# Reading the interface between a minibinder and a DUF4864 protein

Our starting design was a 65-residue minibinder with three helices, lying against strands and loops of a DUF4864 domain-containing protein from Rhodocytophaga. Every structure here was generated by a model, and every binding effect was computed from those structures rather than measured.

The target: MLIHLSIDQPMPSPDILPQQVVAIQLKALQDNDETNTGISITFNFAAPDNKAYTGPLDKFIQLVKNPVYAPLLNFKKCEVNKIHIEGDEAQQIVIITDQTGKKSAFLFSLSKQQNGPYQNCWMTDSVIRLAYEDKLVKA

The starting binder: SLEERLEIALRKFWRFMRENPPEIPNPDGFFFDIPPPNPEYRRLYHQLKEIVEEILEKKEREEAQ

This is the structural model for those sequences.
Amino acid sequence: MLIHLSIDQPMPSPDILPQQVVAIQLKALQDNDETNTGISITFNFAAPDNKAYTGPLDKFIQLVKNPVYAPLLNFKKCEVNKIHIEGDEAQQIVIITDQTGKKSAFLFSLSKQQNGPYQNCWMTDSVIRLAYEDKLVKA
Amino acid sequence: SLEERLEIALRKFWRFMRENPPEIPNPDGFFFDIPPPNPEYRRLYHQLKEIVEEILEKKEREEAQ
């Protein structure tokens, strides 16, 4: 139904803790559909330097759909380690179980913005894949 | 313990990344069998990856029981 407009997209806010920034993105990616609203929400939380490398949104969508990052889309479940916060930097490891039962791991790295329109907001600096599913086929 | 090893490796990796930000202009260049030119990045990343892979293997064994 085209009457379901995306009117409640989460946006960065000083009131959102860094682990909540990660959780918002994971929920959005898990619920991503044909409109790619989940990926768009994830991009809202990408820090300006991240956006400079991964954007514009059209390119970011292609990045997330690449086989390296695609396990983040529509996953079965996720497990997160305790977030590590040091000053204005935070890191959290996320373990994804996809719909086939395969596990993958990603490092979310965030920083609290010091200036600009998102000052005092936690935003994502990078998402780095730490374990690729083909680990199970190695000798 | 695995948790202690993970925290140590993560702290080392992230501190290195912060002090030596990657110049990769395209995240698709994170094909993780294509190392950046910095050998210390490769060493720290692979140490972290090995610990994460041990954690994943442990979780898979526990779920198979």

Along binder helix 1, L6, L10 and F13 rested on the target's I93 and L107, with polar contacts nearby to target H84, E86 and E89. Helix 2 placed F32 on target I128. Helix 3 covered target L130 and I95, ending in salt bridges to target K77, E79 and K103.

## 1. R11L/W14V/G29Y

We began in helix 1, where R11 rested on target H84, and W14 hydrogen-bonded to target E89 while lying against Q91 and S109. G29, in helix 2, had no lasting contact.

This variant was predicted to bind more tightly than the start and became the current lead. Of the new residues, only V14 held a contact, with target Q91. The pose shifted, bringing F30 onto target I128, so the benefit may have come from reseating the binder.

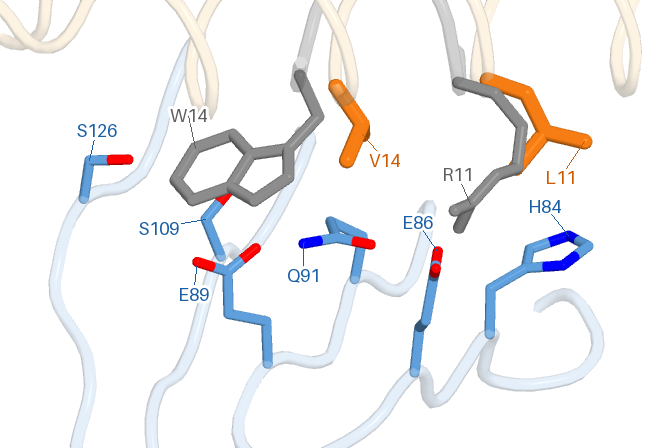
W14V and R11L near target H84, E89 and Q91, with old side chains gray, new ones orange and target residues blue. Dashes in these pictures mark polar contacts in a single prediction; the description keeps to bonds found in a majority of the models.

## 2. F31M/V52R/E60D

F31, in helix 2, grazed the target's N66, V68 and Y69. In helix 3, V52 sat on target L130 and E60 against K103.

These mutations sharply weakened predicted affinity. No reliable pose emerged, so we had no contacts to inspect. A long, charged arginine may have fitted poorly where valine had met leucine.

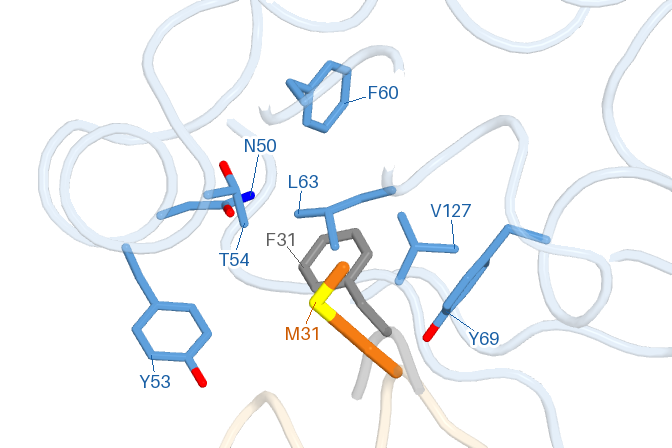
F31M with target Y53, L63 and Y69.

## 3. R18I/F32Y/K59R

R18, in helix 1, formed salt bridges with target E86 and E89. F32 brushed target N66, while K59 paired with target E79 and lay against I95 and K103.

With these changes, modelled binding weakened. In a shifted pose, Y32 reached target K135 and V137, and R59 kept its salt bridge but left I95. I18 still touched target E89, but its inability to pair with the acids was a plausible cost.

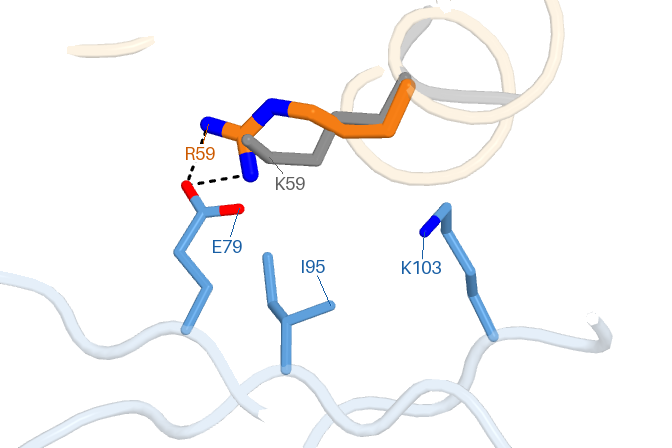
K59R with target E79, I95 and K103.

## 4. L6I/F31Y/E53D

L6 rested on target I93, F31 skimmed the loop around target V68, and E53, in helix 3, leaned on target A131.

The complex was predicted to be far weaker than the current lead's. I6 and D53 only grazed the target, Y31 settled on target N66, and F30 lost target I128. Even these conservative substitutions apparently loosened the fit.

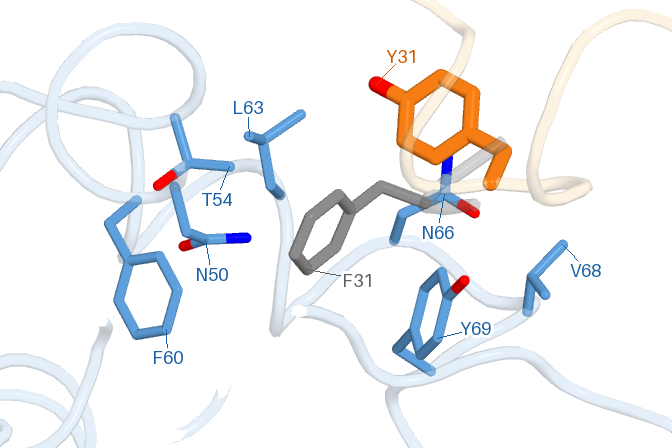
F31Y with target L63, N66, V68 and Y69.

## 5. D33P/E60D

D33, in a binder loop, had no stable partner, and E60 lay against target K103.

This pair left predicted affinity about where it was. P33 stayed free and D60 formed a salt bridge with target K103, although F30 and E53 lost contacts. That suggested E60D had not driven the decline in trial 2.

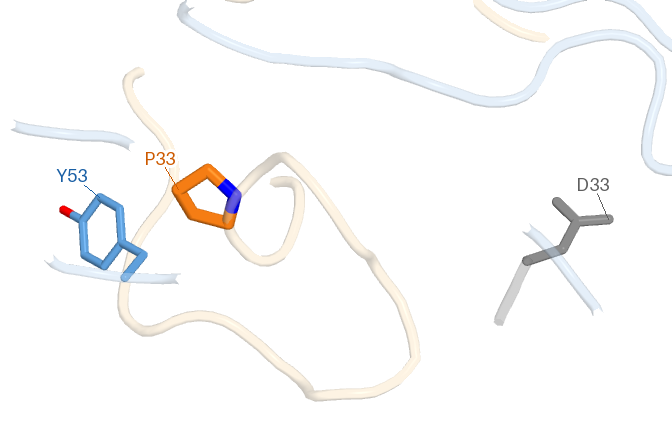
D33P near target Y53, with the old binder overlaid on the new pose.

## 6. L48Y/E53I/E63N

All of these lay in helix 3. L48 touched target L130, E53 touched A131, and E63 formed salt bridges with target K77 and K103, despite the nearby acid E79.

With these mutations, computed binding fell steeply, and the model found no dependable pose. Crowding at target L130 or losing the lysine pairing could have been responsible.

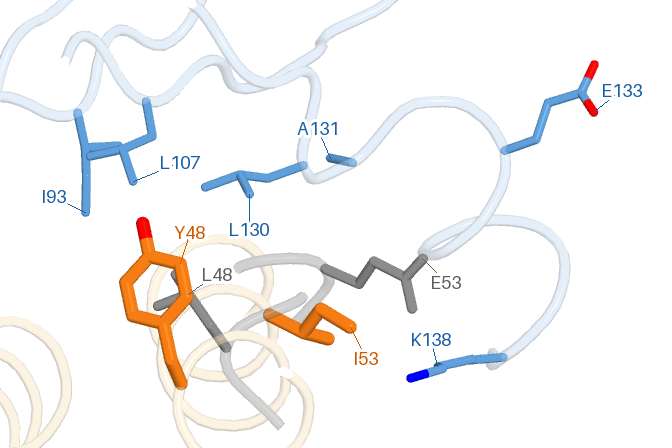
E53I and L48Y with target L107, L130 and A131.

## 7. P27Y/H46F/I55V

Neither P27 in helix 2 nor H46 in helix 3 had a persistent contact, and I55 just reached target I95.

The variant was predicted to bind more tightly and became the current lead. Y27 nestled against target Y53, T54, L63 and Y69, while N26 gained target I128 and D28 hydrogen-bonded to Y53. F46 made no steady contact in this model, and V55 remained marginal. An aromatic ring covering a largely hydrophobic patch was the likeliest explanation, though P27Y was never tested alone.

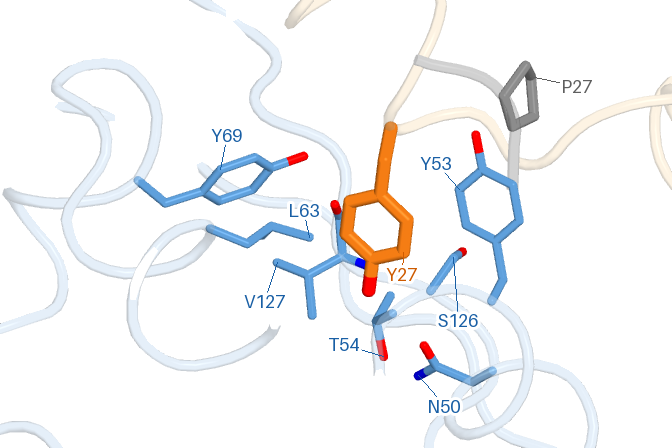
P27Y with target Y53, T54, L63 and Y69, the old binder overlaid on the new pose.

## 8. D33R/V55L

D33 now brushed target K135, and V55 lay at the edge of target I95.

These substitutions left expected affinity essentially unchanged. R33 found no partner, L55 remained peripheral, and F13 and Y45 lost contacts around target I128 to L130. Both mutated positions seemed tolerant, probably because they touched so little.

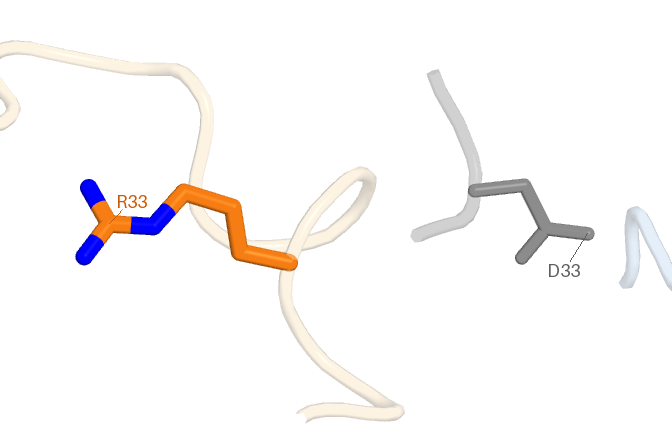
D33R, with the old binder overlaid on the new pose and no target residue close enough to draw.

## 9. F31H/E53K/E63L

By now F31 sat firmly against target L63, N66, V68 and Y69. The binder's E53 touched target A131, and its E63 paired with target K77 and K103.

With this set, predicted binding weakened. H31 and the binder's new L63 kept only glancing contacts, and K53 had none. The pose moved, and Y27 lost target T54 and L63. Polar histidine probably suited this patch less well than phenylalanine, and the salt bridges from position 63 were gone too.

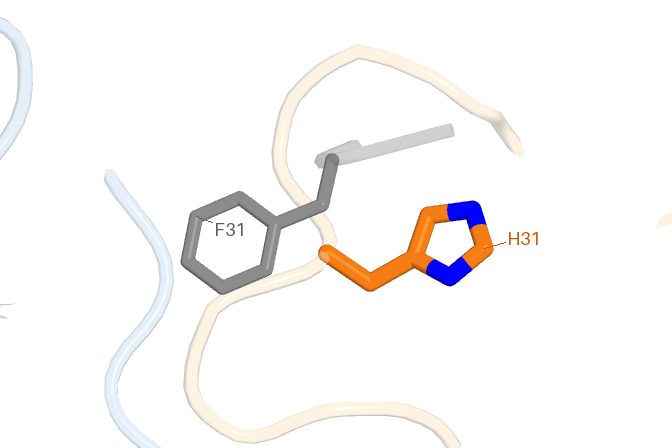
F31H, with the old binder overlaid on the new pose and no target residue within drawing range.

## 10. P25S/E53M

P25, in a binder loop, rested on target Y53, and the binder's E53 on target A131.

The modelled complex was about as tight as the current lead's. S25 let go and Y27 lost some packing, but M53 kept target A131 and D33 gained a salt bridge to target R129. Gains and losses may have cancelled, and position 53 apparently did not need an acid.

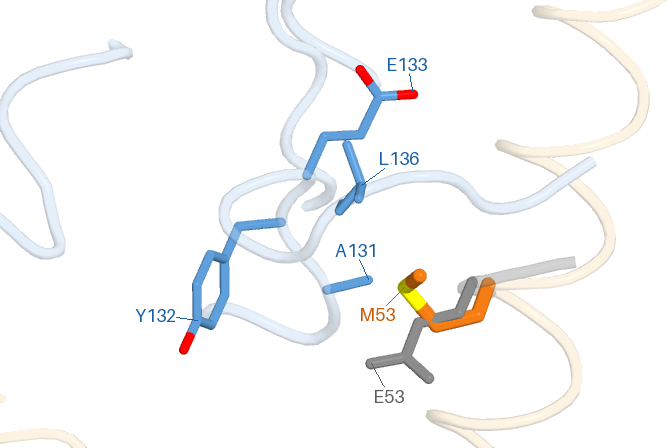
E53M with target A131, Y132, E133 and L136.

## 11. D28V/K49A

D28, in helix 2, lay against target Y53 and hydrogen-bonded to it. K49, in helix 3, rested on target A131.

This pair improved predicted affinity, giving us a new current lead. V28 had no lasting contact and A49 only grazed target A131, while F30 gained target V68. Helix 2 may have settled more snugly, but the contacts did not fully explain the gain.

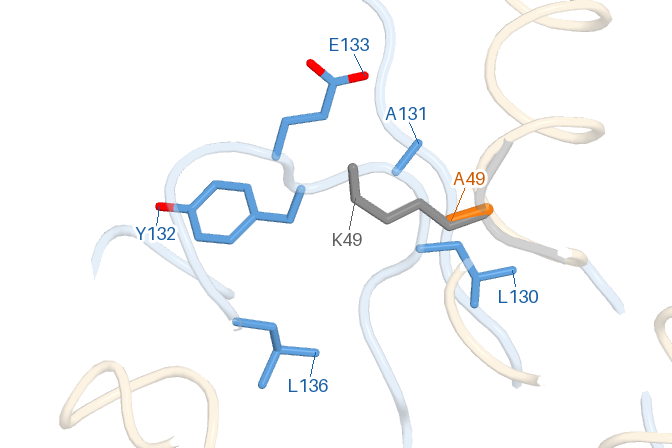
K49A with target L130, A131 and Y132.

## 12. M17K/P21W/N26P

M17 in helix 1 and N26 in helix 2 both touched target I128. P21, in the loop between them, was free.

With these mutations, computed binding weakened. K17 only skimmed the surface, and neither W21 nor P26 held a contact. The pose shifted, loosening P25 and Y27. A charge beside the target's hydrophobic I128 was a plausible culprit.

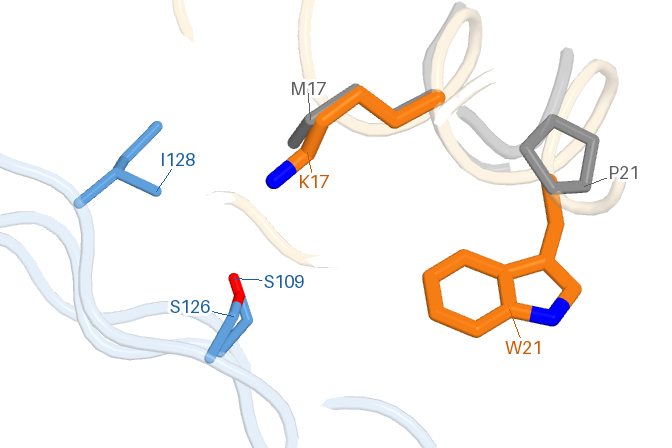
M17K and P21W with target S109, S126 and I128.

## 13. L6N/R42Q/E63A

L6 sat on target I93, R42 in helix 3 had no regular partner, and E63 paired with target K77 and K103.

This variant was predicted to bind far less tightly than the current lead. N6 scarcely reached target I93, and neither Q42 nor A63 engaged. Losing both hydrophobic packing and charge pairing probably mattered, though we could not separate their effects.

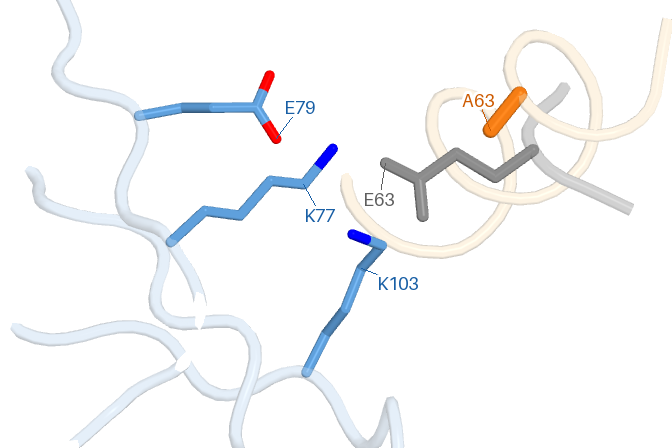
E63A with target K77, E79 and K103.

## 14. E7R/R18F/L48M

E7 rested against target H84, R18 paired with target E86 and E89, and L48 touched target L130.

The combination greatly reduced expected affinity. R7 disengaged and M17 lost target I128, although M48 added target L107. F18 touched target E89 without a salt bridge, suggesting, as in trial 3, that packing there could not replace charge.

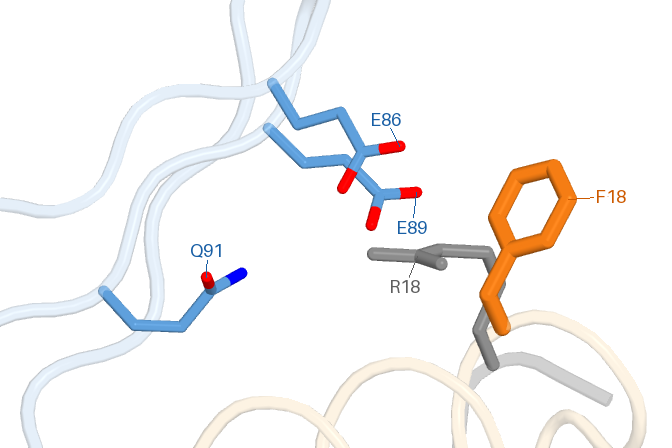
R18F with target E86, E89 and Q91.

## 15. N26P/A49K/L56I

N26 touched target I128, A49 brushed A131, and L56, in helix 3, spanned target I95, K103, S104 and A105.

With these changes, predicted binding held roughly steady. P26 kept target I128, K49 regained A131, and I56 lost only A105. Restoring lysine at no evident cost hinted that D28V had mattered more in trial 11. Likewise, N26P now looked an unlikely cause of the decline in trial 12.

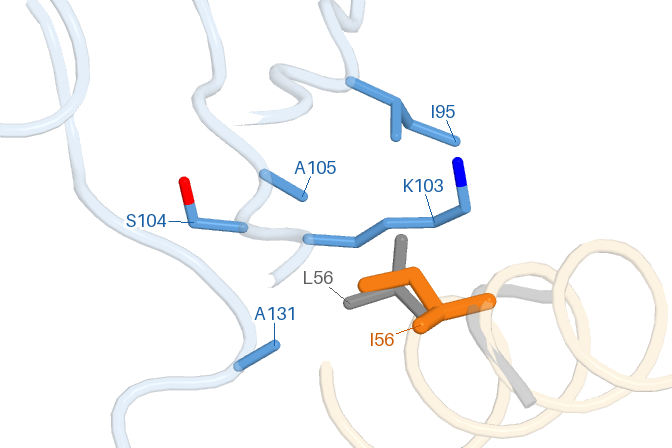
L56I with target I95, K103, S104 and A105.

## 16. E7S/F30M/Y45L

E7 lay on target H84, and F30 against target V68, I128, Y132 and L136. Y45, in helix 3, hydrogen-bonded to the backbone of target R129 and touched L130 and L136.

The modelled complex was much weaker than the current lead's. S7 disengaged, M30 lost target Y132 and L136, and L45 only grazed the surface, with no hydroxyl for the hydrogen bond. This target loop seemed to favor broad aromatic rings.

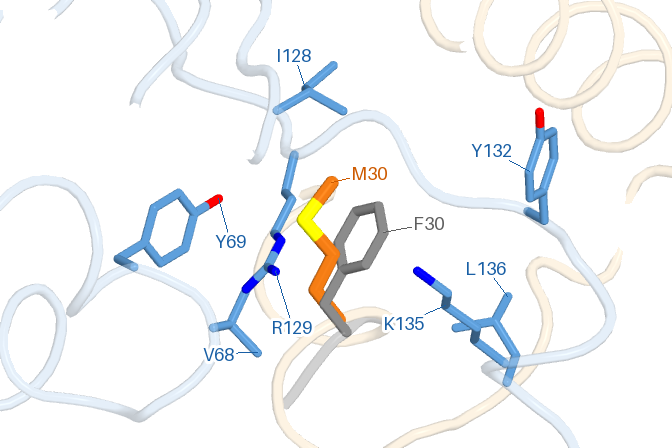
F30M with target V68, I128, R129, Y132 and L136.

## 17. L6I/L10R/F31Q

L6 touched target I93, and L10 lay across target H84, I93 and L107. F31 covered target L63, N66, V68 and Y69.

These mutations weakened predicted affinity. I6 loosened, R10 exchanged target I93 and L107 for a hydrogen bond to Q91, and Q31 kept only target N66. New hydrogen bonds, including ones from E7 and Y45, apparently did not repay the lost hydrophobic contact.

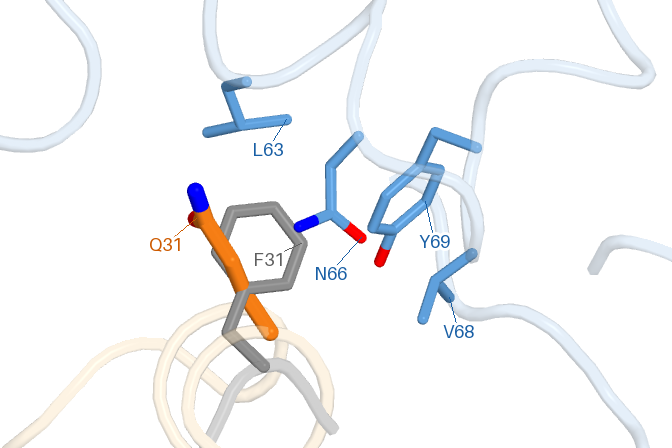
F31Q with target L63, N66, V68 and Y69.

## 18. V14Q/Y27W/V52L

V14 sat on target Q91, Y27 on target T54, L63 and Y69, and V52 on target L130.

With this set, computed binding weakened substantially. Q14 kept its contact, W27 traded target Y69 for Y53, and L52 added target I93 and A105. Elsewhere, E7, M17 and F30 lost contacts. Each new side chain was larger, so together they may have propped the interface apart.

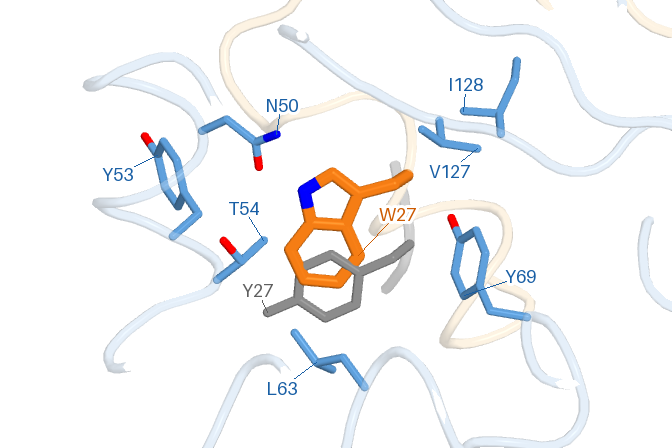
Y27W with target Y53, T54, L63 and Y69.

## What this target wants

The best design came from trial 11 and carried R11L/W14V/P27Y/D28V/G29Y/H46F/K49A/I55V. It had a confidently modelled interface and was predicted to bind far better than the start.

Its sequence: SLEERLEIALLKFVRFMRENPPEIPNYVYFFFDIPPPNPEYRRLYFQLAEIVEEVLEKKEREEAQ

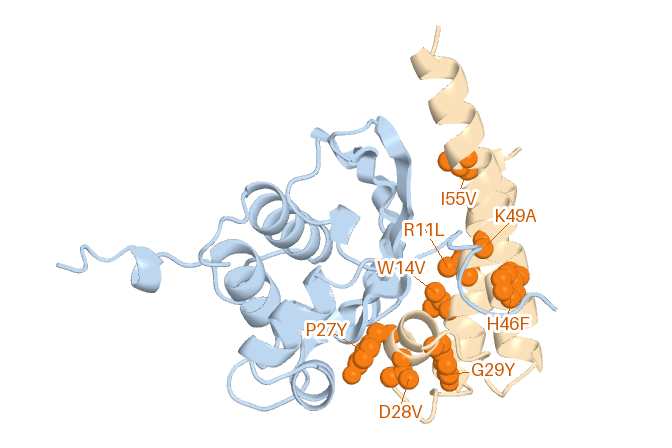
The whole final complex, with the target pale blue, the binder pale orange and side chains that differ from the start as orange spheres.

The predictions favored a well-fitted hydrophobic surface. On the binder, that meant leucines at 6 and 10 against target I93, methionine at 17 on target I128, and L48 and a compact V52 on target L130. They also favored aromatics: Y27 and F31 against target L63 and Y69, F30 between target V68 and L136, and Y45 reaching the backbone of target R129.

Around that surface, the favored designs kept E7 against target H84 and paired R18 with target E86 and E89, K59 with target E79, and E63 with target K77 and K103. Binder positions 33 and 55 looked more forgiving.

Because mutations came in groups, these preferences remained inferences. Taken together, the predictions argued against putting polar side chains on the hydrophobic patches, enlarging residues that already fitted, or removing the charges at binder positions 18 and 63.